Scientist: The target is an OB-fold nucleic acid binding domain-containing protein from Paraburkholderia, possibly just one domain of it: MIVLSSDEVVLRLEHIAREEGRHTFISGRLRVDAEYVGDMGQVYFRVNGVGALRNAVIRAIDEARLNQTMMV

The starting binder is an antibody Fv: VH: EVQLLESGGGLVQPGGSLRLSCAASGFTFSNYAMNWVRQAPGKGLEWVSSIDDLLGNTYYADSLKGRFTISRDNSKNTLYLQMNSLRAEDTAVYYCARGNHFELEIWGQGTLVTVSS VL: QSVLTQPPSASGTPGQRVTISCTGTSSNIGAYNDVSWYQQLPGTAPKLLIYGNNRRASGVPNRFSGSKSGTSASLAISGLRSEDFADYYCGTWDFSRIATVFGGGTRLEIK

Predicted complex (target, then binder):
């Protein structure tokens, strides 16, 4: 099992979204949508439907990891 | 062409174990969450287990009560389901499916598991 | 009991329109979430029909459409054809159960 840091997860989300236009990641109660916006040349994130900057996405993934470990 | 091919099904006695495999081709396997879904004869679809692509988190239907383990080997483009303590109610066709947990984009043809004395 | 509720059967005649409902809760269909629909022809594996609530999968004719409102989703099939005889399932993620959930399936018959 390869364990990615939360920052590496976000980099991976960006890569997939750029390649495929969009990608949705689900972890427990967390939903992260990544969408490539061609006009801006950027990947736009939503955390549970709310627009989020990169650091907020990283924190959301960190929180999901902690909750998953404690609950399982 | 994107393909999923399940194998490892067969006849097994109650209390036995079986490992299912799903060979993936035609896409970057490590980019996708993977799922097992089963269908008992004449019944509807029942989700069994999922493993995500980015964190490796695993999820299981409550009905399994810790008897099944999902895993993946990204270097072999293969998904696994280890089934232990099998019961008659586990008899079903087991499908491998690619996709995030609510959007199962690609399905295999399924492999039949029969649990019978 | 299925978490999502579908009628066990539906029917129509060739050329008509039929809808199949899928009723859930605030933890699944009613959340910030997508509903998918799957078609299973007799003796075959399921295939994705509708994703993202209302988007057709590749190769799916435009006579299939989906919608979502509140805690319910609907699949509509217009211009019914004999090849539409199949079982239809809705599915989504449940954020409370931490589980993928399906409807019980609807058997569509063409008279």
């Amino acid at each position: 099992m390869i364990v990615l840091s939360s920052d590496e997860v976000v980099l991976r989300l960006e890569h997939i979204a750029r390649e495929e236009g969009r990608h949705t990641f689900i972890s427990g109660r967390l939903r992260v949508d990544a969408e490539y916006v061609g006009d801006m040349g950027q990947v736009y994130f939503r955390v549970n439907g709310v627009g989020a900057l990169r650091n907020a996405v990283i924190r959301a993934i960190d929180e999901a990891r902690l909750n998953q470990t404690m609950m399982v | 062409e994107v393909q999923l091919l399940e194998s490892g099904g067969g006849l097994v006695q109650p209390g036995g174990s079986l490992r299912l495999s799903c060979a993936a081709s035609g896409f970057t396997f490590s980019n996708y969450a993977m799922n097992w879904v089963r269908q008992a004869p004449g019944k509807g679809l029942e989700w069994v287990s999922s493993i995500d692509d980015l964190l490796g988190n695993t999820y299981y239907a409550d009905s399994l009560k810790g008897r099944f383990t999902i895993s993946r080997d990204n270097s072999k483009n293969t998904l696994y389901l280890q089934m232990n303590s099998l019961r008659a109610e586990d008899t079903a066709v087991y499908y491998c499916a690619r996709g995030n947990h609510f959007e199962l984009e690609i399905w295999g043809q399924g492999t039949l598991v029969t649990v019978s004395s | 009991q299925s978490v999502l509720t579908q009628p066990p059967s539906a029917s129509g005649t060739p050329g008509q329109r039929v809808t199949i409902s899928c009723t859930g809760t605030s933890s699944n269909i009613g959340a910030y979430n997508d509903v998918s629909w799957y078609q299973q022809l007799p003796g075959t594996a399921p295939k994705l029909l509708i994703y993202g609530n209302n988007r057709r999968a590749s190769g799916v004719p435009n006579r299939f459409s989906g919608s979502k409102s509140g805690t319910s989703a609907s699949l509509a099939i217009s211009g019914l054809r004999s090849e539409d005889f199949a079982d239809y399932y809705c599915g989504t993620w449940d954020f409370s159960r931490i589980a993928t959930v399906f409807g019980g399936g609807t058997r569509l018959e063409i008279k």

How does it sit?

Colleague: Every structure and binding outcome here is computed rather than measured. Numbering runs sequentially along each chain, without an antibody scheme.

The heavy-chain CDR-H2 loop lies where a target helix meets a strand, with Leu54 against the target's Val9, Arg12, Leu13 and Phe25. CDR-H1 reaches the same helix, while CDR-H3 and CDR-L3 meet around the target's Ile26. In CDR-L1, light-chain Asp34 forms a salt bridge with the target's Arg31.

Scientist: If we swap in heavy-chain D53H/N57Y, does the binder hold onto the target any differently?

Colleague: Yes, it is predicted to hold on far better, and this becomes the working design. Both mutations are in CDR-H2. His53 keeps the aspartate's hydrogen bond to the target's His23 and also rests against His23 and Phe25. Tyr57 gives up the asparagine's hydrogen bond to the target's Ser27 but stays against Gln68. The rings may cover this surface better than the small polar side chains, though we can't divide the credit.

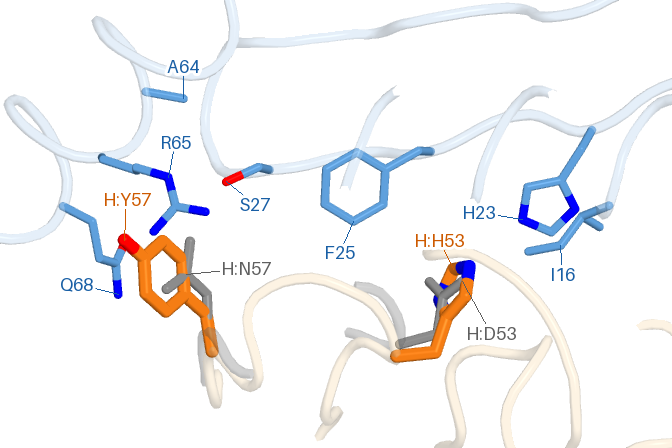
Heavy-chain D53H/N57Y near the target's His23, Phe25, Ser27 and Gln68, with old side chains gray, new ones orange and target residues blue. In every panel, a dashed line is a polar contact in that particular model; only those that persist from model to model count as bonds in the text.

Scientist: Verdict on heavy-chain F102T with light-chain W93F?

Colleague: Beneficial in the prediction, so both are carried forward. In CDR-H3, Phe102 lies against the target's Thr24, Ile26 and Arg31, whereas threonine only grazes the last two. In CDR-L3, Phe93 keeps the tryptophan's contact with Ile26 but loses its hydrogen bond to the Gly28 backbone. Meanwhile, heavy-chain Asp52 gains a hydrogen bond to the target's Ser27. Smaller side chains may let the loops settle, but the contacts alone don't explain the gain.

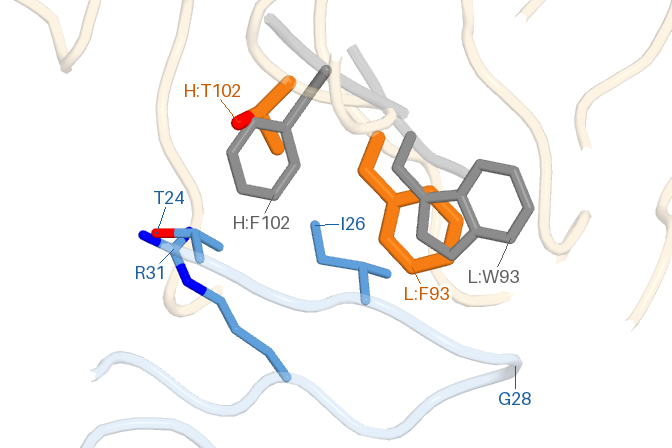
Heavy-chain F102T and light-chain W93F beside the target's Thr24, Ile26, Gly28 and Arg31.

Scientist: Should heavy-chain Y57N with light-chain F93W be avoided?

Colleague: Yes, predicted binding drops, so the working design stands. These reversions restore the hydrogen bonds to the target's Ser27 and Gly28. However, Asn57 lacks the contact that Tyr57 now makes with the target's Arg65, and heavy-chain Asn100 comes away from Ile26. Hydrogen bonds must pay for the water they displace, so regaining them may not offset the lost packing.

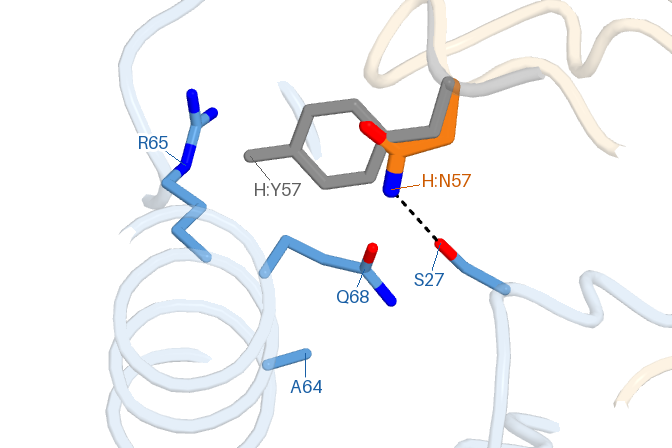
Heavy-chain Y57N beside the target's Ser27, Arg65 and Gln68.

Scientist: Would you expect light-chain D34V to help this binder engage the target?

Colleague: No, it is expected to hinder engagement, and Asp34 stays. Valine cannot form the salt bridge and merely brushes the target's Arg31. Heavy-chain Asp52 also loses its bond to Ser27. The likeliest cost is leaving a positive charge at the interface without its partner.

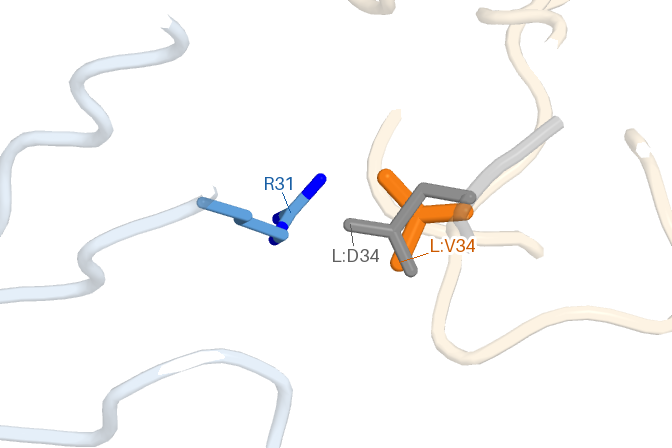
Light-chain D34V opposite the target's Arg31.

Scientist: Does heavy-chain L55Y with light-chain Y51H change the binder's hold?

Colleague: Yes, its predicted hold is far weaker, and neither is kept. Leu55 in CDR-H2 sits against the target's Phe25 and Arg65, while Tyr51 is a framework residue with no consistent target contact. The variant cannot be placed reliably, so there are no new contacts to read. Tyrosine may be too bulky at 55, but the framework mutation could also contribute.

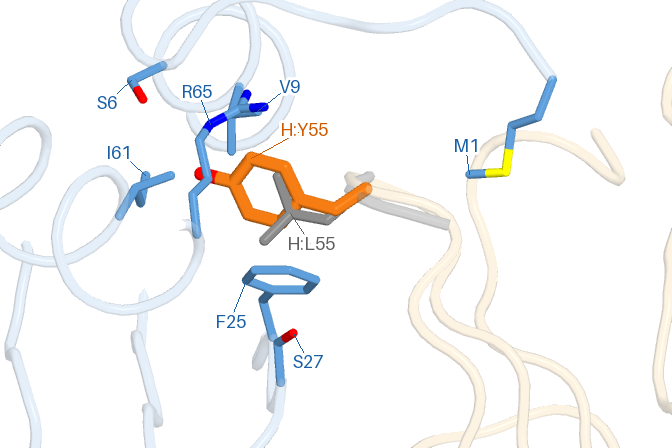
Heavy-chain L55Y laid onto the earlier design's pose, near the target's Val9, Phe25, Ile61 and Arg65.

Scientist: What's the verdict on heavy-chain L54Y with light-chain I98Y?

Colleague: Strongly detrimental, as modelled, so both are dropped. Leu54 occupies the largely hydrophobic patch around the target's Val9, Leu13 and Phe25, and Ile98 in CDR-L3 lies along the target's Gly28 and Arg29. The variant's position on the target is uncertain. Either tyrosine might crowd a site suited to a compact aliphatic side chain.

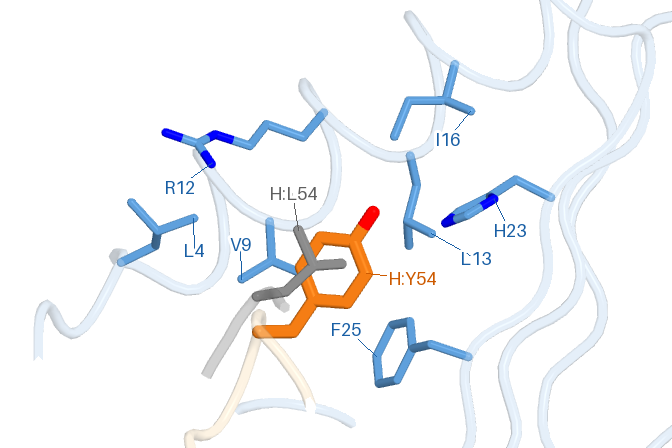
Heavy-chain L54Y among the target's Val9, Arg12, Leu13 and Phe25.

Scientist: Should heavy-chain L54W on its own be avoided?

Colleague: Yes, computed binding falls, and we keep leucine. Tryptophan retains the leucine's neighbors, reaches the target's Leu4, Ile16 and His23, and makes a backbone hydrogen bond with Leu4. But CDR-H1 pays: heavy-chain Ser30 and Asn31 lose their hydrogen bonds to the target's Arg12, and heavy-chain Tyr32 loses its packing against Glu20. Asn31 and Tyr32 contact His23 instead. The large ring seems to gain surface by displacing the adjacent loop.

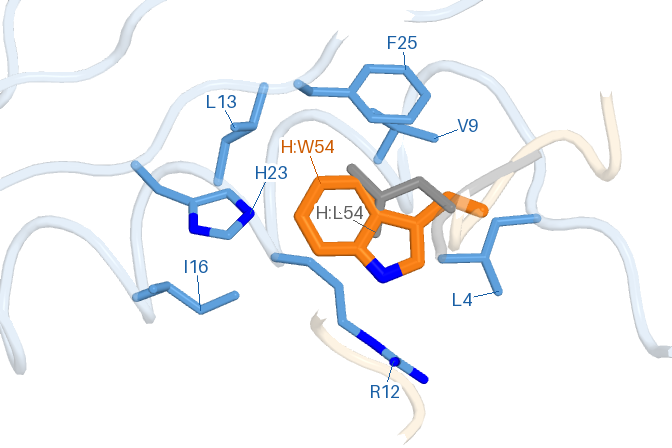
Heavy-chain L54W among the target's Leu4, Val9, Arg12, Leu13, Ile16, His23 and Phe25.

Scientist: Would you expect light-chain F95Y to help?

Colleague: Yes, it is predicted to help, and it joins the working design. This CDR-L3 position keeps its backbone hydrogen bond to the target's Arg29, and the tyrosine also lies against that residue. An aromatic ring with a polar tip plausibly suits arginine. The gain comes even though light-chain Arg55 moves near the target's similarly charged Arg22.

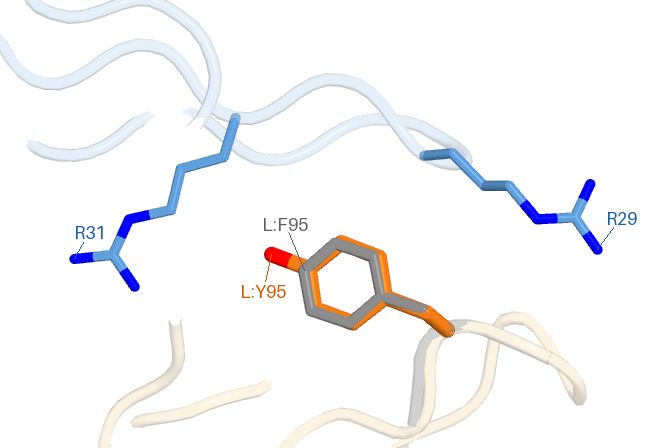
Light-chain F95Y beside the target's Arg29 and Arg31.

Scientist: If we swap in heavy-chain L55Q, does it hold on any differently?

Colleague: Yes, it loses much of its predicted hold, so Leu55 stays. Leucine rests on the target's Phe25, while the glutamine variant has no dependable bound arrangement. Glutamine is similar in size but polar, which suggests this spot needs a hydrophobic side chain. Since the tyrosine variant also fared badly, leucine's shape may matter too.

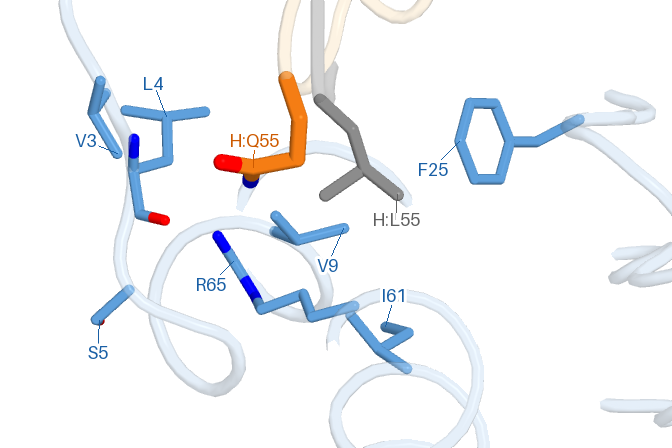
Heavy-chain L55Q laid onto the earlier design's pose, near the target's Val9, Phe25, Ile61 and Arg65.

Scientist: Verdict on heavy-chain N31Q/L54E?

Colleague: Very detrimental by prediction, and neither is retained. Asn31 hydrogen-bonds to the target's Arg12 and touches Ile16, and Leu54 fills its hydrophobic patch. The variant's placement is too uncertain to show what replaces those contacts. Burying glutamate against the target's Val9, Leu13 and Phe25 would probably be costly even with Arg12 nearby, though the longer Gln31 may share the blame.

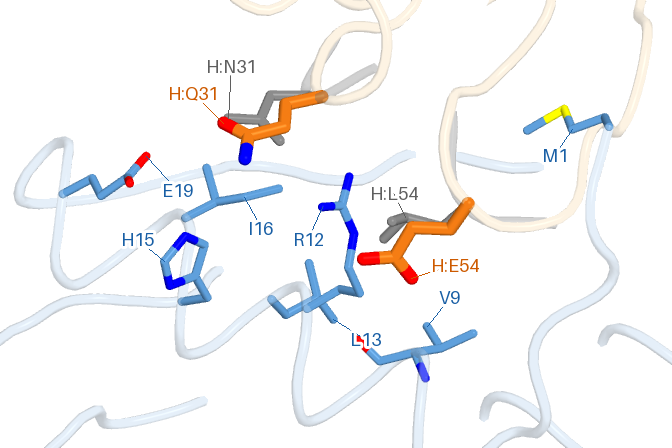
Heavy-chain N31Q/L54E laid onto the earlier design's pose, near the target's Val9, Arg12, Leu13 and Ile16.

Scientist: Should heavy-chain Y32W be avoided?

Colleague: Not necessarily; it's about neutral in the prediction, and the working design keeps Tyr32. Tryptophan loses the hydrogen bond to the target's Glu20 but still lies against it and adds contact with His23. Heavy-chain Asn31 gains a hydrogen bond to the target's Glu19, and heavy-chain Asn100 reaches Thr24. The gains and the loss appear to cancel.

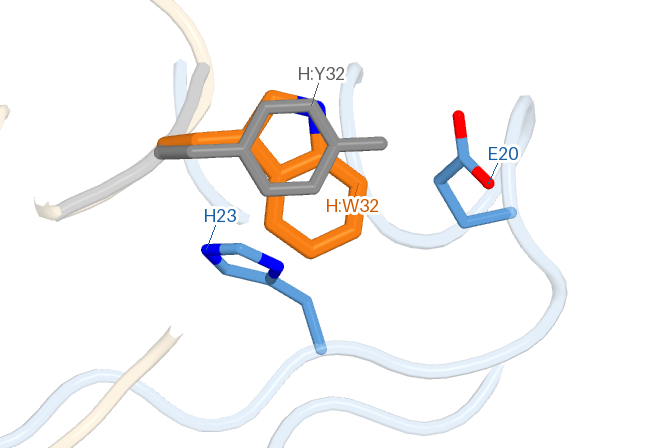
Heavy-chain Y32W beside the target's Glu20 and His23.

Scientist: Would you expect heavy-chain Y57H with light-chain Y32K to help engagement?

Colleague: No, it is expected to hinder it, so we keep both tyrosines. His57 hydrogen-bonds to the target's Ser27 and stays against Gln68, but leaves Arg65. Light-chain Tyr32 covers the target's Arg31, Asn48 and Gly49, whereas lysine finds no lasting contact, perhaps because Arg31 repels it. Light-chain Phe93 also leaves the target's Ile26. A new salt bridge from heavy-chain Glu103 to the target's Arg22 apparently doesn't compensate.

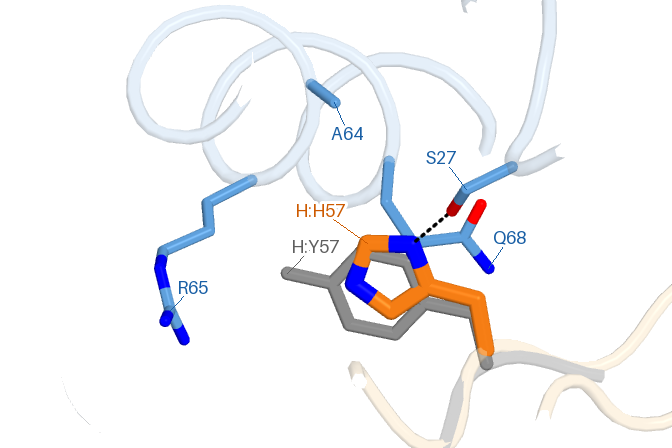
Heavy-chain Y57H beside the target's Ser27, Arg65 and Gln68.

Scientist: With heavy-chain H53D and light-chain Y95F, is the hold any different?

Colleague: Yes, the modelled hold weakens, and neither reversion is kept. Both positions retain their partners: Asp53 meets the target's His23 and Phe25, and Phe95 meets Arg29. Elsewhere, heavy-chain Ser30 loses its bond to the target's Arg12, and heavy-chain Tyr32 its packing against Glu20. The local contacts don't explain the decline. Undoing the helpful F95Y could account for it, so this doesn't establish what His53 is worth.

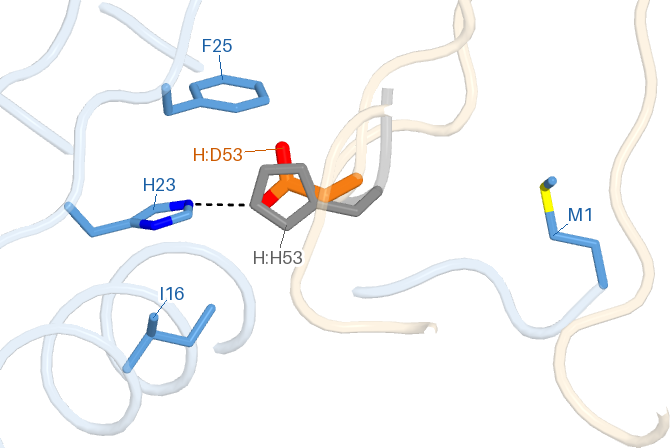
Heavy-chain H53D near the target's Ile16, His23 and Phe25.

Scientist: Verdict on heavy-chain Y57N/N100F?

Colleague: Heavily detrimental in the prediction, so the working design is unchanged. Asn57 again trades contact with the target's Arg65 for a hydrogen bond to Ser27. In CDR-H3, Phe100 keeps the asparagine's contact with the target's Ile26 and adds Thr24. Every variant that removes Tyr57 does worse, though always alongside another mutation. The size of this drop isn't evident from the contacts; phenylalanine might strain the loop.

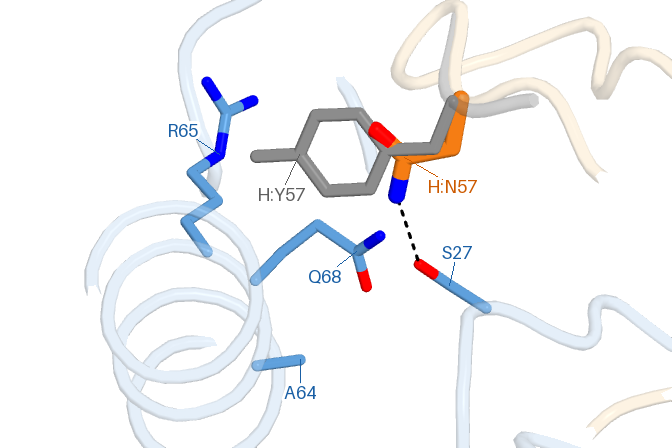
Heavy-chain Y57N near the target's Ser27, Ala64, Arg65 and Gln68.

Scientist: Should heavy-chain T102N with light-chain I98G be avoided?

Colleague: Yes, predicted binding drops sharply, and both are discarded. Asn102 sits more fully against the target's Ile26 than threonine does, but Gly98 loses the isoleucine's contacts with the target's Gly28 and Arg29. Light-chain Phe93 now reaches Gly28, and light-chain Tyr32 bonds to the target's Asp33. Glycine may leave a gap and loosen CDR-L3, although its effect isn't isolated.

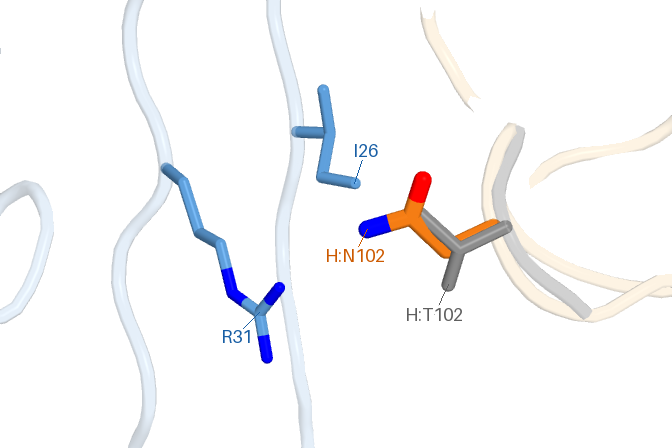
Heavy-chain T102N beside the target's Ile26 and Arg31.

Scientist: Which design comes out best overall?

Colleague: The one with heavy-chain D53H/N57Y/F102T and light-chain W93F/F95Y. It has a confidently modelled interface and is predicted to bind far better than the start: VH: EVQLLESGGGLVQPGGSLRLSCAASGFTFSNYAMNWVRQAPGKGLEWVSSIDHLLGYTYYADSLKGRFTISRDNSKNTLYLQMNSLRAEDTAVYYCARGNHTELEIWGQGTLVTVSS VL: QSVLTQPPSASGTPGQRVTISCTGTSSNIGAYNDVSWYQQLPGTAPKLLIYGNNRRASGVPNRFSGSKSGTSASLAISGLRSEDFADYYCGTFDYSRIATVFGGGTRLEIK

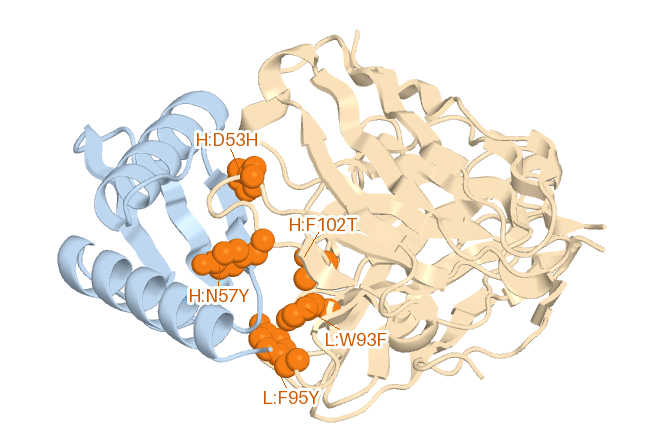
The final complex, with the target pale blue, the binder pale orange and side chains that differ from the start as orange spheres.

Scientist: So what does this target want from a binder?

Colleague: The predictions favor compact hydrophobic side chains at heavy-chain 54 and 55, with leucines covering the target's Val9, Leu13 and Phe25. They favor an acid at light-chain 34 to pair with the target's Arg31, and tyrosine at light-chain 95 against Arg29. Heavy-chain 32 accepts tyrosine or tryptophan beside the target's Glu20.

Other preferences rest on paired mutations and are less certain. In the heavy chain, they are histidine at 53 by the target's His23, tyrosine at 57 against Arg65 and Gln68, and a small threonine at 102. In the light chain, they are tyrosine at 32 over the target's Arg31, phenylalanine at 93 against Ile26, and isoleucine at 98 along Gly28 and Arg29.

The predictions argue against bulky or polar replacements for the two leucines, removing the salt bridge to Arg31, and adding contacts or hydrogen bonds at the expense of the surrounding fit.